# Designing a minibinder against a Pseudanabaena GNAT acetyltransferase

The target is a GNAT-family acetyltransferase from Pseudanabaena, or possibly one domain of it.

Target sequence: MGIPKTLTQPLIRAYQDADLDAIAQLWYNTWHETFPNLQHPHPYPEWRELLLTKLIPQGSTWIAEVEQQIAGFMLIFPEKSYIDQLFVDRRYQSHGIGAQFLDHAKSLHPQGLRLYTLRENTRARVFYERNGFIASELSVNTFNGQPNVEYIWKPRQ

Starting binder: MKKIELDPNMTIEDAREFAHAYQKEQGMDKPLTKEEFEEVLSRYLSDEDAKRLAEEMELVSGMQ

Predicted starting complex, target first:
């Protein structure tokens, strides 16, 4: 059964160190739920370690809460205006959290944003296009056998 | 292609930009594998640093 989409408004806040285990687990679980026919070659402890030692220190991490539960996270590399990660817990998808993350990112980077997503991730591609991102020709893939598509958002004139 | 000098402690985004530039310069019509990227990195970095960075990039490139 669906949860009514207007039941509770998400809160976007900055990452805190106590959030690490929750978002590492959310990242790992949501990735595998999104790609159920793929097996990521790296086990869970490496995801947590990479978040802790590289991604979080090098980037700017934002948390979405719904009723004081962590519902998602977004990681941006602000020097490059690049969204590196954007994941929403399956239980909270279709609550507008993704769009609120993108609105937050646009407010932080009003000159533009860029990201990559898997070419075959149709749901993500539709999501970004609905939010004003335009697909680029650039594509990079390192292991999973699936090409990436770059998306670019710029404010309209 | 303008090249960024490779630092074994470069950021994930710098590594991503390097990978994109390499693919474009080579005219590649298929993805780099982890092993291919590691080999490219080993031309500029120690074997240990090239392996570590290639593994990190493999992990993050499937996340988006």
């Amino acid at each position: 059964m669906g949860i009514p989409k207007t039941l509770t408004q998400p809160l976007i806040r900055a990452y805190q160190d106590a959030d690490l285990d929750a978002i590492a687990q959310l990242w790992y679980n949501t990735w595998h739920e999104t790609f159920p026919n793929l097996q990521h070659p790296h086990p869970y402890p490496e995801w947590r370690e990479l978040l802790l030692t590289k991604l979080i220190p090098q980037g700017s991490t934002w948390i979405a809460e719904v009723e004081q539960q962590i519902a998602g996270f977004m990681l941006i590399f602000p020097e490059k205006s690049y969204i590196d990660q954007l994941f929403v817990d399956r239980r909270y998808q279709s609550h507008g959290i993704g769009a609120q993350f993108l609105d937050h990112a646009k407010s932080l980077h009003p000159q533009g944003l860029r990201l990559y997503t898997l070419r075959e991730n149709t749901r993500a591609r539709v999501f970004y296009e609905r939010n004003g991102f335009i697909a680029s020709e650039l594509s990079v893939n390192t292991f999973n056998g699936q090409p990436n598509v770059e998306y670019i958002w710029k404010p309209r004139q | 292609m303008k090249k960024i000098e490779l630092d074994p402690n470069m950021t994930i985004e710098d590594a991503r930009e390097f990978a994109h530039a390499y693919q474009k310069e080579q005219g590649m019509d298929k993805p780099l594998t982890k092993e291919e990227f590691e080999e490219v990195l080993s031309r500029y970095l120690s074997d240990e640093d090239a392996k570590r960075l290639a593994e990190e990039m493999e992990l993050v490139s499937g996340m988006q």

All structures and binding effects described here are computed predictions, not measurements.

## E13→V/G62→F

Binder E13, in the first helix, rests against target F77, K80 and Y82 and forms a salt bridge with R114. G62, in the third helix, makes a backbone hydrogen bond to target W31.

The computed verdict is beneficial, and this variant becomes the current lead. V13 keeps the packing without the salt bridge. F62 keeps the hydrogen bond and adds a ring against target W31, H40, P41 and N144. Filling that space plausibly helps, though the substitutions are not tested separately.

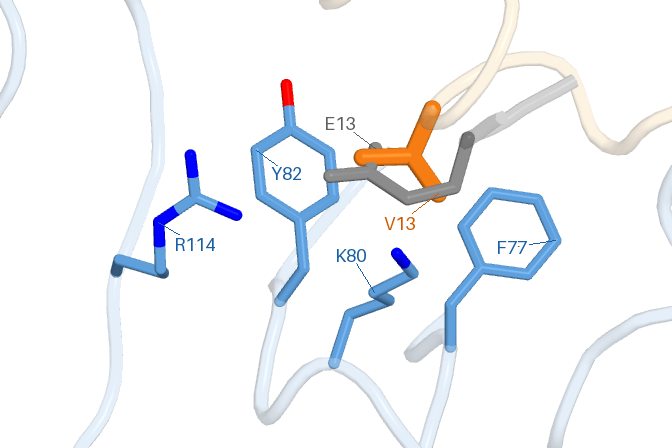
E13→V beside target F77, K80, Y82 and R114, with the old side chain gray, the new one orange and target residues blue. Throughout, dashed lines are the polar contacts of just the one model drawn; the discussion ignores those that don't recur across predictions.

## P31→L/L32→M/A54→E

In a binder loop, P31 touches target G145, while L32 lies against target T142 and pairs with its backbone. A54, in the third helix, has no steady contact.

These substitutions probably impair binding severely and are dropped. The variant has no reliable placement on the target. Losing the rigid proline may loosen the loop, but the cause is unresolved.

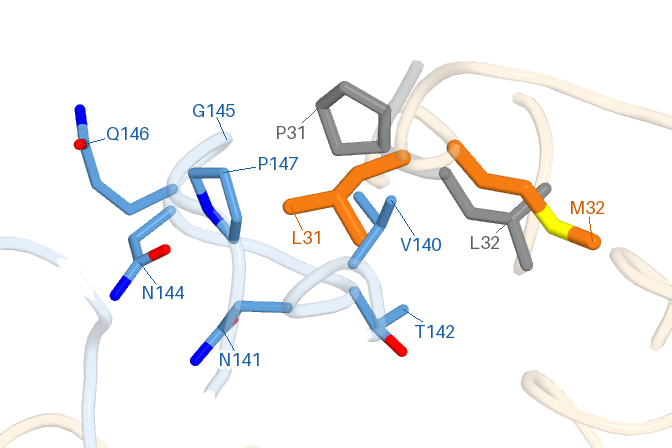
P31→L/L32→M laid onto the earlier pose, near target T142 and G145.

## P31→G/F37→L/Q64→E

Binder P31 meets target G145, and F37, in the second helix, meets target F143. The terminal Q64 contacts target Y116 and T117 and makes hydrogen bonds involving D84 and N121.

On this prediction, binding would be weaker, so the current lead stands. G31 only grazes the target loop, L37 still reaches F143, and E64 bonds to target N141 and N148 instead. A more flexible loop or a displaced tail could be responsible.

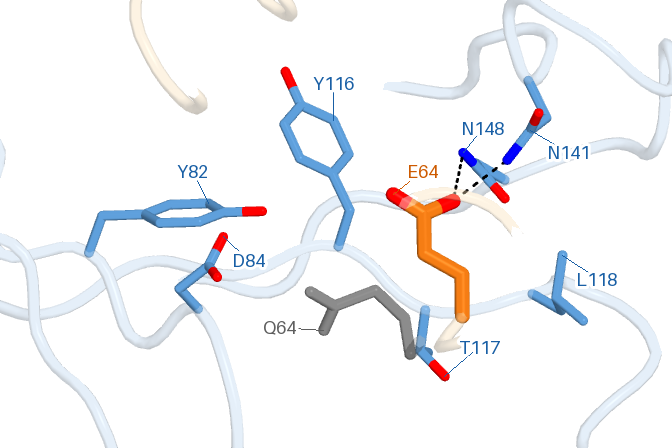
Q64→E among target D84, Y116, T117, N141 and N148.

## A19→S/M57→I/L59→Y

Binder A19, in the first helix, brushes target T142. In the third helix, M57 touches target F143, while L59 nestles among target W27, H40, H42, E46, W47 and L50, its backbone bonded to H40.

The combination is predicted to weaken binding greatly and is discarded. No dependable pose emerges. Tyrosine may be too large for the pocket that holds leucine, although the other substitutions could contribute.

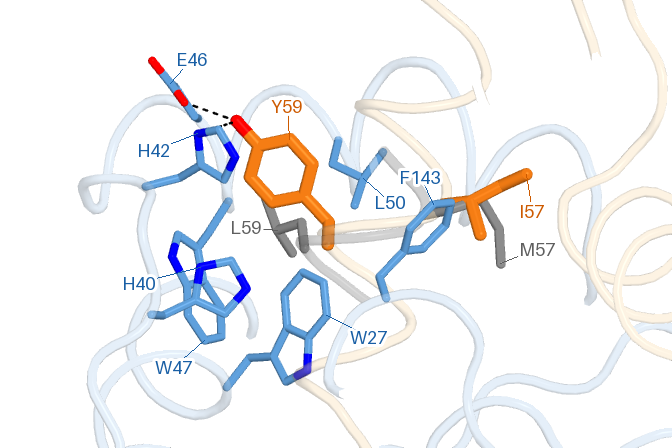
L59→Y/M57→I with target W27, H42, W47, L50 and F143.

## N9→E/K34→E/E56→Q

Binder N9, in an early loop, makes a backbone hydrogen bond to target Q58, and K34, in the second helix, skims target F143. E56, in the third helix, lies against target L50 and forms a salt bridge with K54.

The modelled verdict is strongly detrimental, leaving the current lead in place. The binding position becomes uncertain. Neutral glutamine cannot form the salt bridge, which is one possible cause among these charge changes.

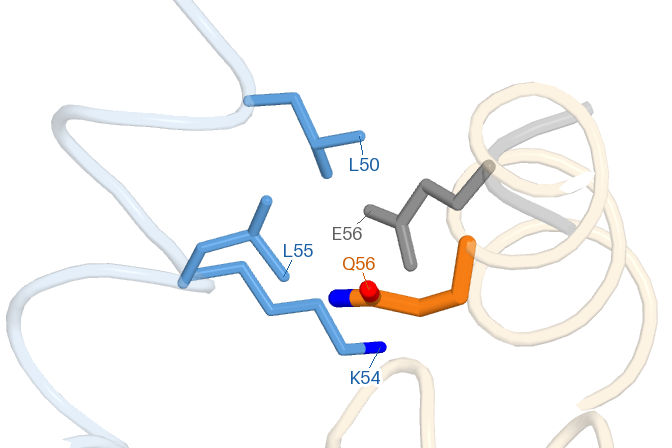
E56→Q laid onto the earlier pose, beside target L50, K54 and L55.

## E17→N/F62→V

Binder E17, in the first helix, forms salt bridges with target K80 and R114. F62 lies against target W31, H40, P41 and N144.

This pair probably impairs binding and is not kept. N17 has no steady partner, and V62 retains only P41. The smaller side chains appear to sacrifice both charge pairing and buried surface.

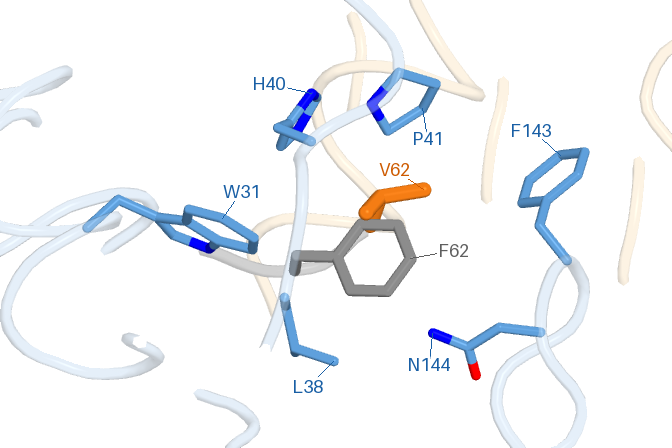
F62→V near target W31, H40, P41 and N144.

## E17→Q/Q64→E

Binder E17 again starts paired with target K80 and R114, and Q64 sits by target D84, Y116, T117 and N121.

The prediction is for weaker binding, and the current lead stays. Q17 barely reaches R114, while E64 moves to target L118 and N141. Glutamine keeps glutamate's length, suggesting that charge matters at 17, but E64 also appeared in an earlier weaker variant and may share the blame.

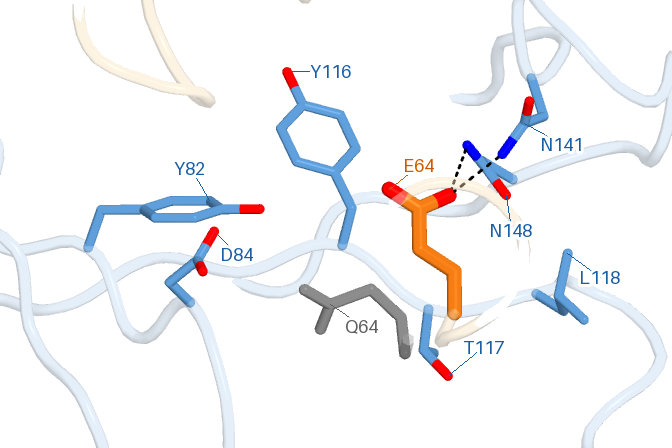
Q64→E with target D84, Y116, L118 and N141.

## T11→W/F62→Y

Binder T11, just before the first helix, touches target Q58. F62 occupies the site formed by target W31, H40, P41 and N144.

These substitutions are expected to weaken binding and are set aside. Y62 reproduces the phenylalanine's contacts, and W11 extends to target E79 and K80. However, binder M10 loses its backbone bond to target K54, and binder E17 its salt bridge to K80. The bulky tryptophan may disturb its neighbors, though a cost from the tyrosine hydroxyl cannot be excluded.

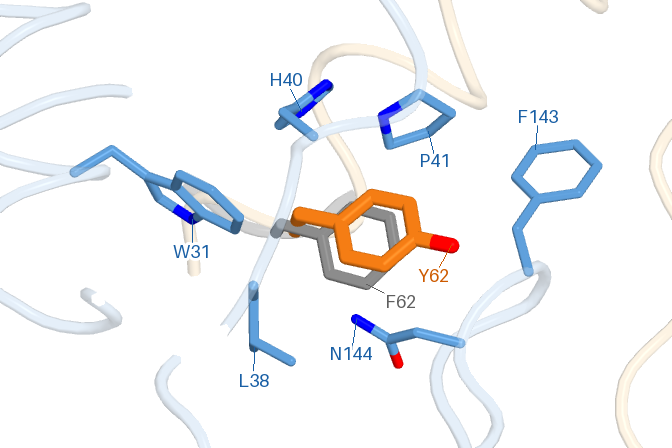
F62→Y beside target W31, H40, P41 and N144.

## F37→I/F62→M

Binder F37 rests on target F143, and F62 against target W31, H40, P41 and N144.

The computed verdict is detrimental, so both phenylalanines stay. I37 touches target T142 instead, and M62 only brushes target W31, N141 and F143. Binder N9 and M10 also lose their backbone bonds to the target. A flexible chain seems to fill the site at 62 less well than a flat ring.

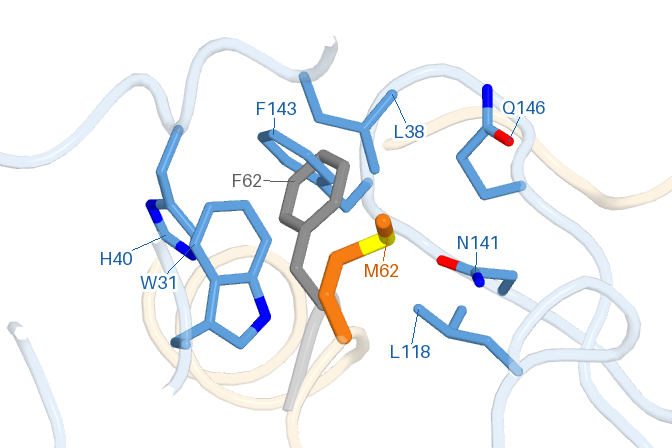
F62→M near target W31, H40, N141 and F143.

## M10→R/D14→N

The backbone of binder M10 bonds to target K54, and D14, in the first helix, forms a salt bridge with target K80.

This pair probably impairs binding greatly and is rejected. The variant finds no well-defined pose. Adding a positive charge and removing a negative one may be unfavorable so close to the target's lysines.

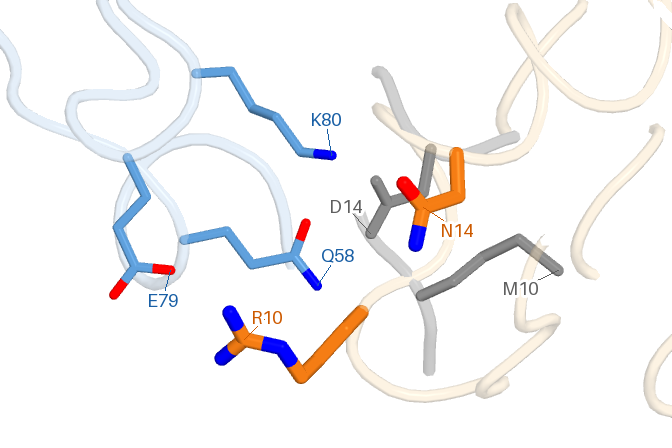
M10→R/D14→N laid onto the earlier pose, near target Q58, E79 and K80.

## K34→Y/E55→A/L59→I

Binder K34 lightly touches target F143, and E55, in the third helix, lightly touches target H42. L59 fills the pocket around target W27, W47 and L50.

On this prediction, binding would be about the same, and the current lead is retained. Y34 settles against F143, A55 remains peripheral, and I59 keeps most of the pocket contacts but loses H40. Binder V13 and R16 lose contacts with target Y82, and D14 its salt bridge with K80. Gains and losses may cancel, and the pocket appears to tolerate a leucine-sized replacement.

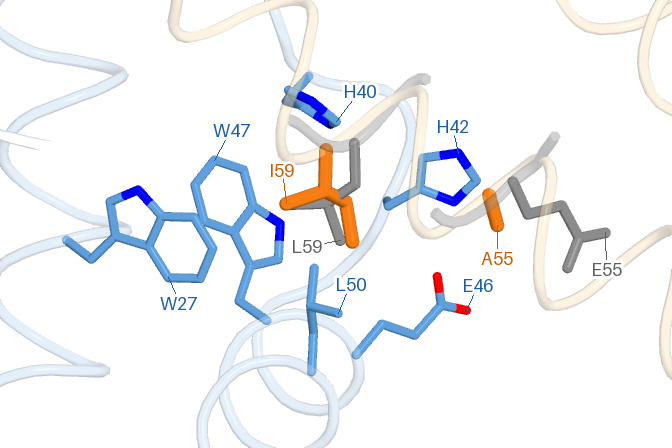
L59→I/E55→A with target W27, H40, H42, W47 and L50.

## K30→I/L32→Q

Binder K30, in the loop after the first helix, has no steady target contact. L32 rests on target T142 and pairs with its backbone.

The substitutions are predicted to weaken binding sharply and are dropped. No trustworthy pose remains. Leucine may help hold the loop in shape, which would also fit the earlier variant containing M32, but neither variant isolates this position.

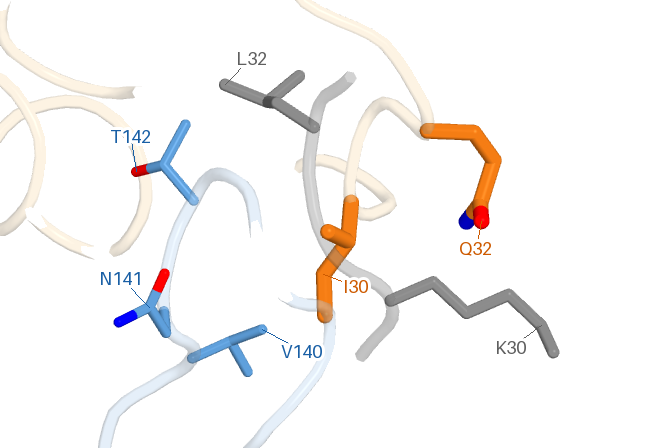
L32→Q/K30→I laid onto the earlier pose, beside target V140, N141 and T142.

## H20→Q/S61→W

Binder H20, in the first helix, contacts target S139. S61, in the third helix, touches target F143 and makes backbone hydrogen bonds to N141 and N144.

The modelled verdict is beneficial, making this variant the current lead. W61 lies against target T142 and F143, while Q20 only grazes target Y116, S139 and T142. More nonpolar packing at 61 may outweigh the lost backbone bonds and the loss of binder R16's salt bridge to target D84.

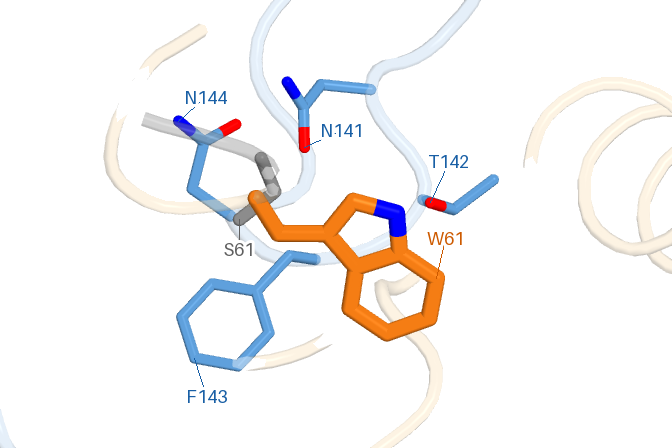
S61→W against target N141, T142, F143 and N144.

## Q23→Y/E55→H/Q64→S

All of these binder residues make only glancing contacts in the current lead: Q23, in the first helix, with target V140 to T142; E55 with target H42; and Q64 with target Y116, L118 and N141.

Together the substitutions probably improve binding, and they are carried forward. H55 packs against H42 and hydrogen bonds to it and to target E46. Y23 has no steady contact, and S64 touches the target only lightly. Binder E17 trades its K80 salt bridge for a hydrogen bond to target Y116. Histidine plausibly suits the acidic E46 better than glutamate does, though its share of the gain is unknown.

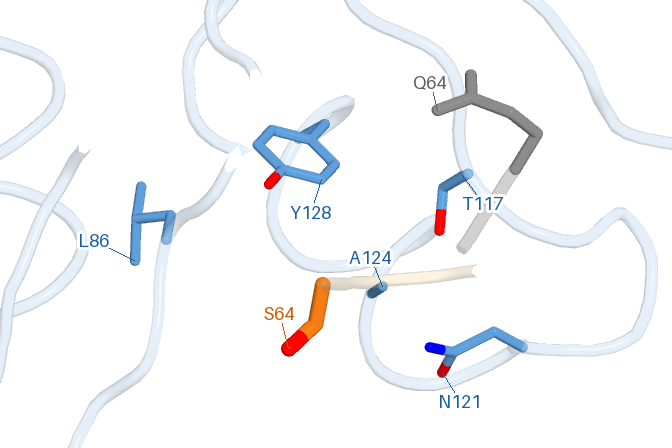
Q64→S near target T117, N121 and Y128, with the old binder laid onto the new pose.

## Q20→K/F37→L/E58→R

Binder Q20 now contacts target N141, which F37 just brushes. E58, in the third helix, lies against target P41, H42 and F143 and hydrogen bonds to H42.

The prediction is for much weaker binding, so the current lead holds. The variant cannot be placed with confidence. Reversing the charge at 58 may disrupt the H42 contact, but the lysine or the smaller residue at 37 could also matter.

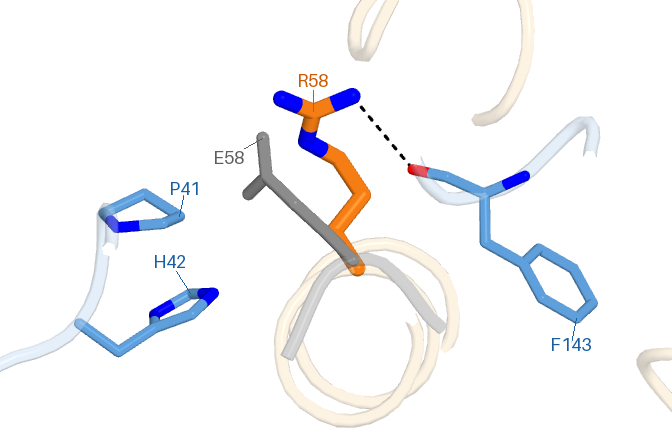
E58→R beside target P41, H42 and F143.

## Q20→M/W61→L/M63→Y

Binder Q20 touches target N141, and W61 covers target T142 and F143. M63, in the tail, contacts target W31 and F87.

This set is predicted to improve binding and becomes the current lead. M20 rests on target Y116 and S139. L61 keeps F143 and regains a backbone bond to N141. Y63 spreads across target W31, F35, L38, L118, N144 and Q146, and its neighbors F62 and S64 gain backbone bonds to target N144 and N141, respectively. The tyrosine seems well matched to this partly aromatic, partly polar site, although the gain belongs to the whole set.

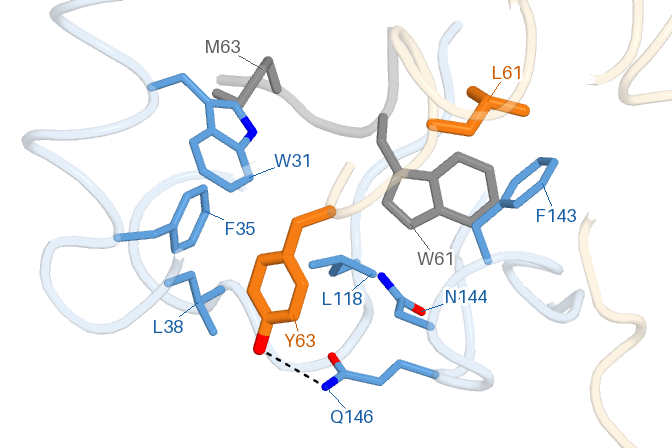
M63→Y/W61→L among target W31, F35, L38, L118 and F143, with the old binder laid onto the new pose.

## M20→D/H55→E

Binder M20 lies against target Y116 and S139. H55 contacts target H42 and hydrogen bonds to E46.

The pair is expected to weaken binding greatly and is not adopted. D20 makes no steady contact, E55 keeps only H42, and binder E17 loses its hold on Y116. A short, charged aspartate probably cannot replace methionine's packing, and glutamate may be repelled by E46.

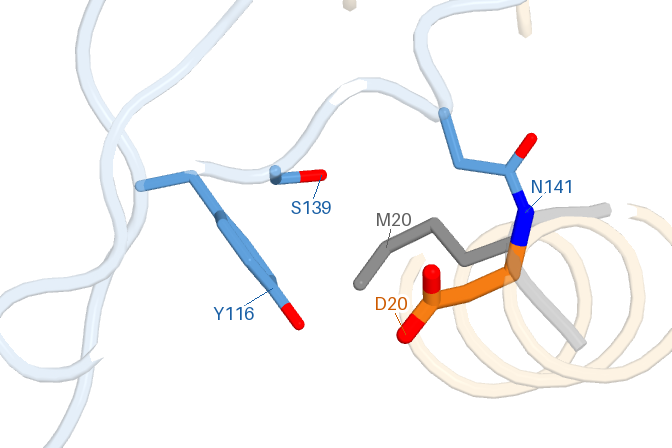
M20→D near target Y116, S139 and N141.

## What this target wants from a binder

The best design carries E13→V/H20→M/Q23→Y/E55→H/S61→L/G62→F/M63→Y/Q64→S. It is predicted to bind far better than the starting binder, with a confidently modelled interface.

Final binder: MKKIELDPNMTIVDAREFAMAYYKEQGMDKPLTKEEFEEVLSRYLSDEDAKRLAHEMELVLFYS

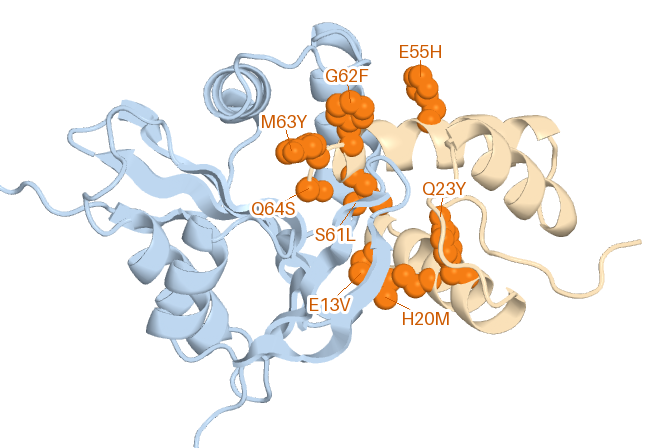
The whole final complex, with the target pale blue, the binder pale orange and side chains that differ from the start as orange spheres.

Because every variant combines substitutions, preferences at single positions are inferences. The predictions favor a hydrophobic anchor at the binder's C-terminal end: a leucine-sized residue at 59 in the target's W27/W47/L50 pocket, phenylalanine at 62 against W31, H40 and P41, and tyrosine at 63 toward F35, L38 and L118. A nonpolar side chain at 61 suits target F143. Nearby, they favor binder H55 beside target E46, and keeping binder E56 and E58 opposite target K54 and H42.

Along the binder's first helix, the predictions favor valine at 13 against target F77 and Y82, methionine at 20 against Y116, and acids at 14 and 17 facing K80 and R114.

They disfavor variants that neutralize or reverse the binder's acids at 14, 17, 56 or 58, replace its P31 or L32, or shrink its F37. Also best avoided, on these predictions, are tryptophan at 11, a charged residue at 20, tyrosine at 59, valine or methionine at 62, and glutamate at 64.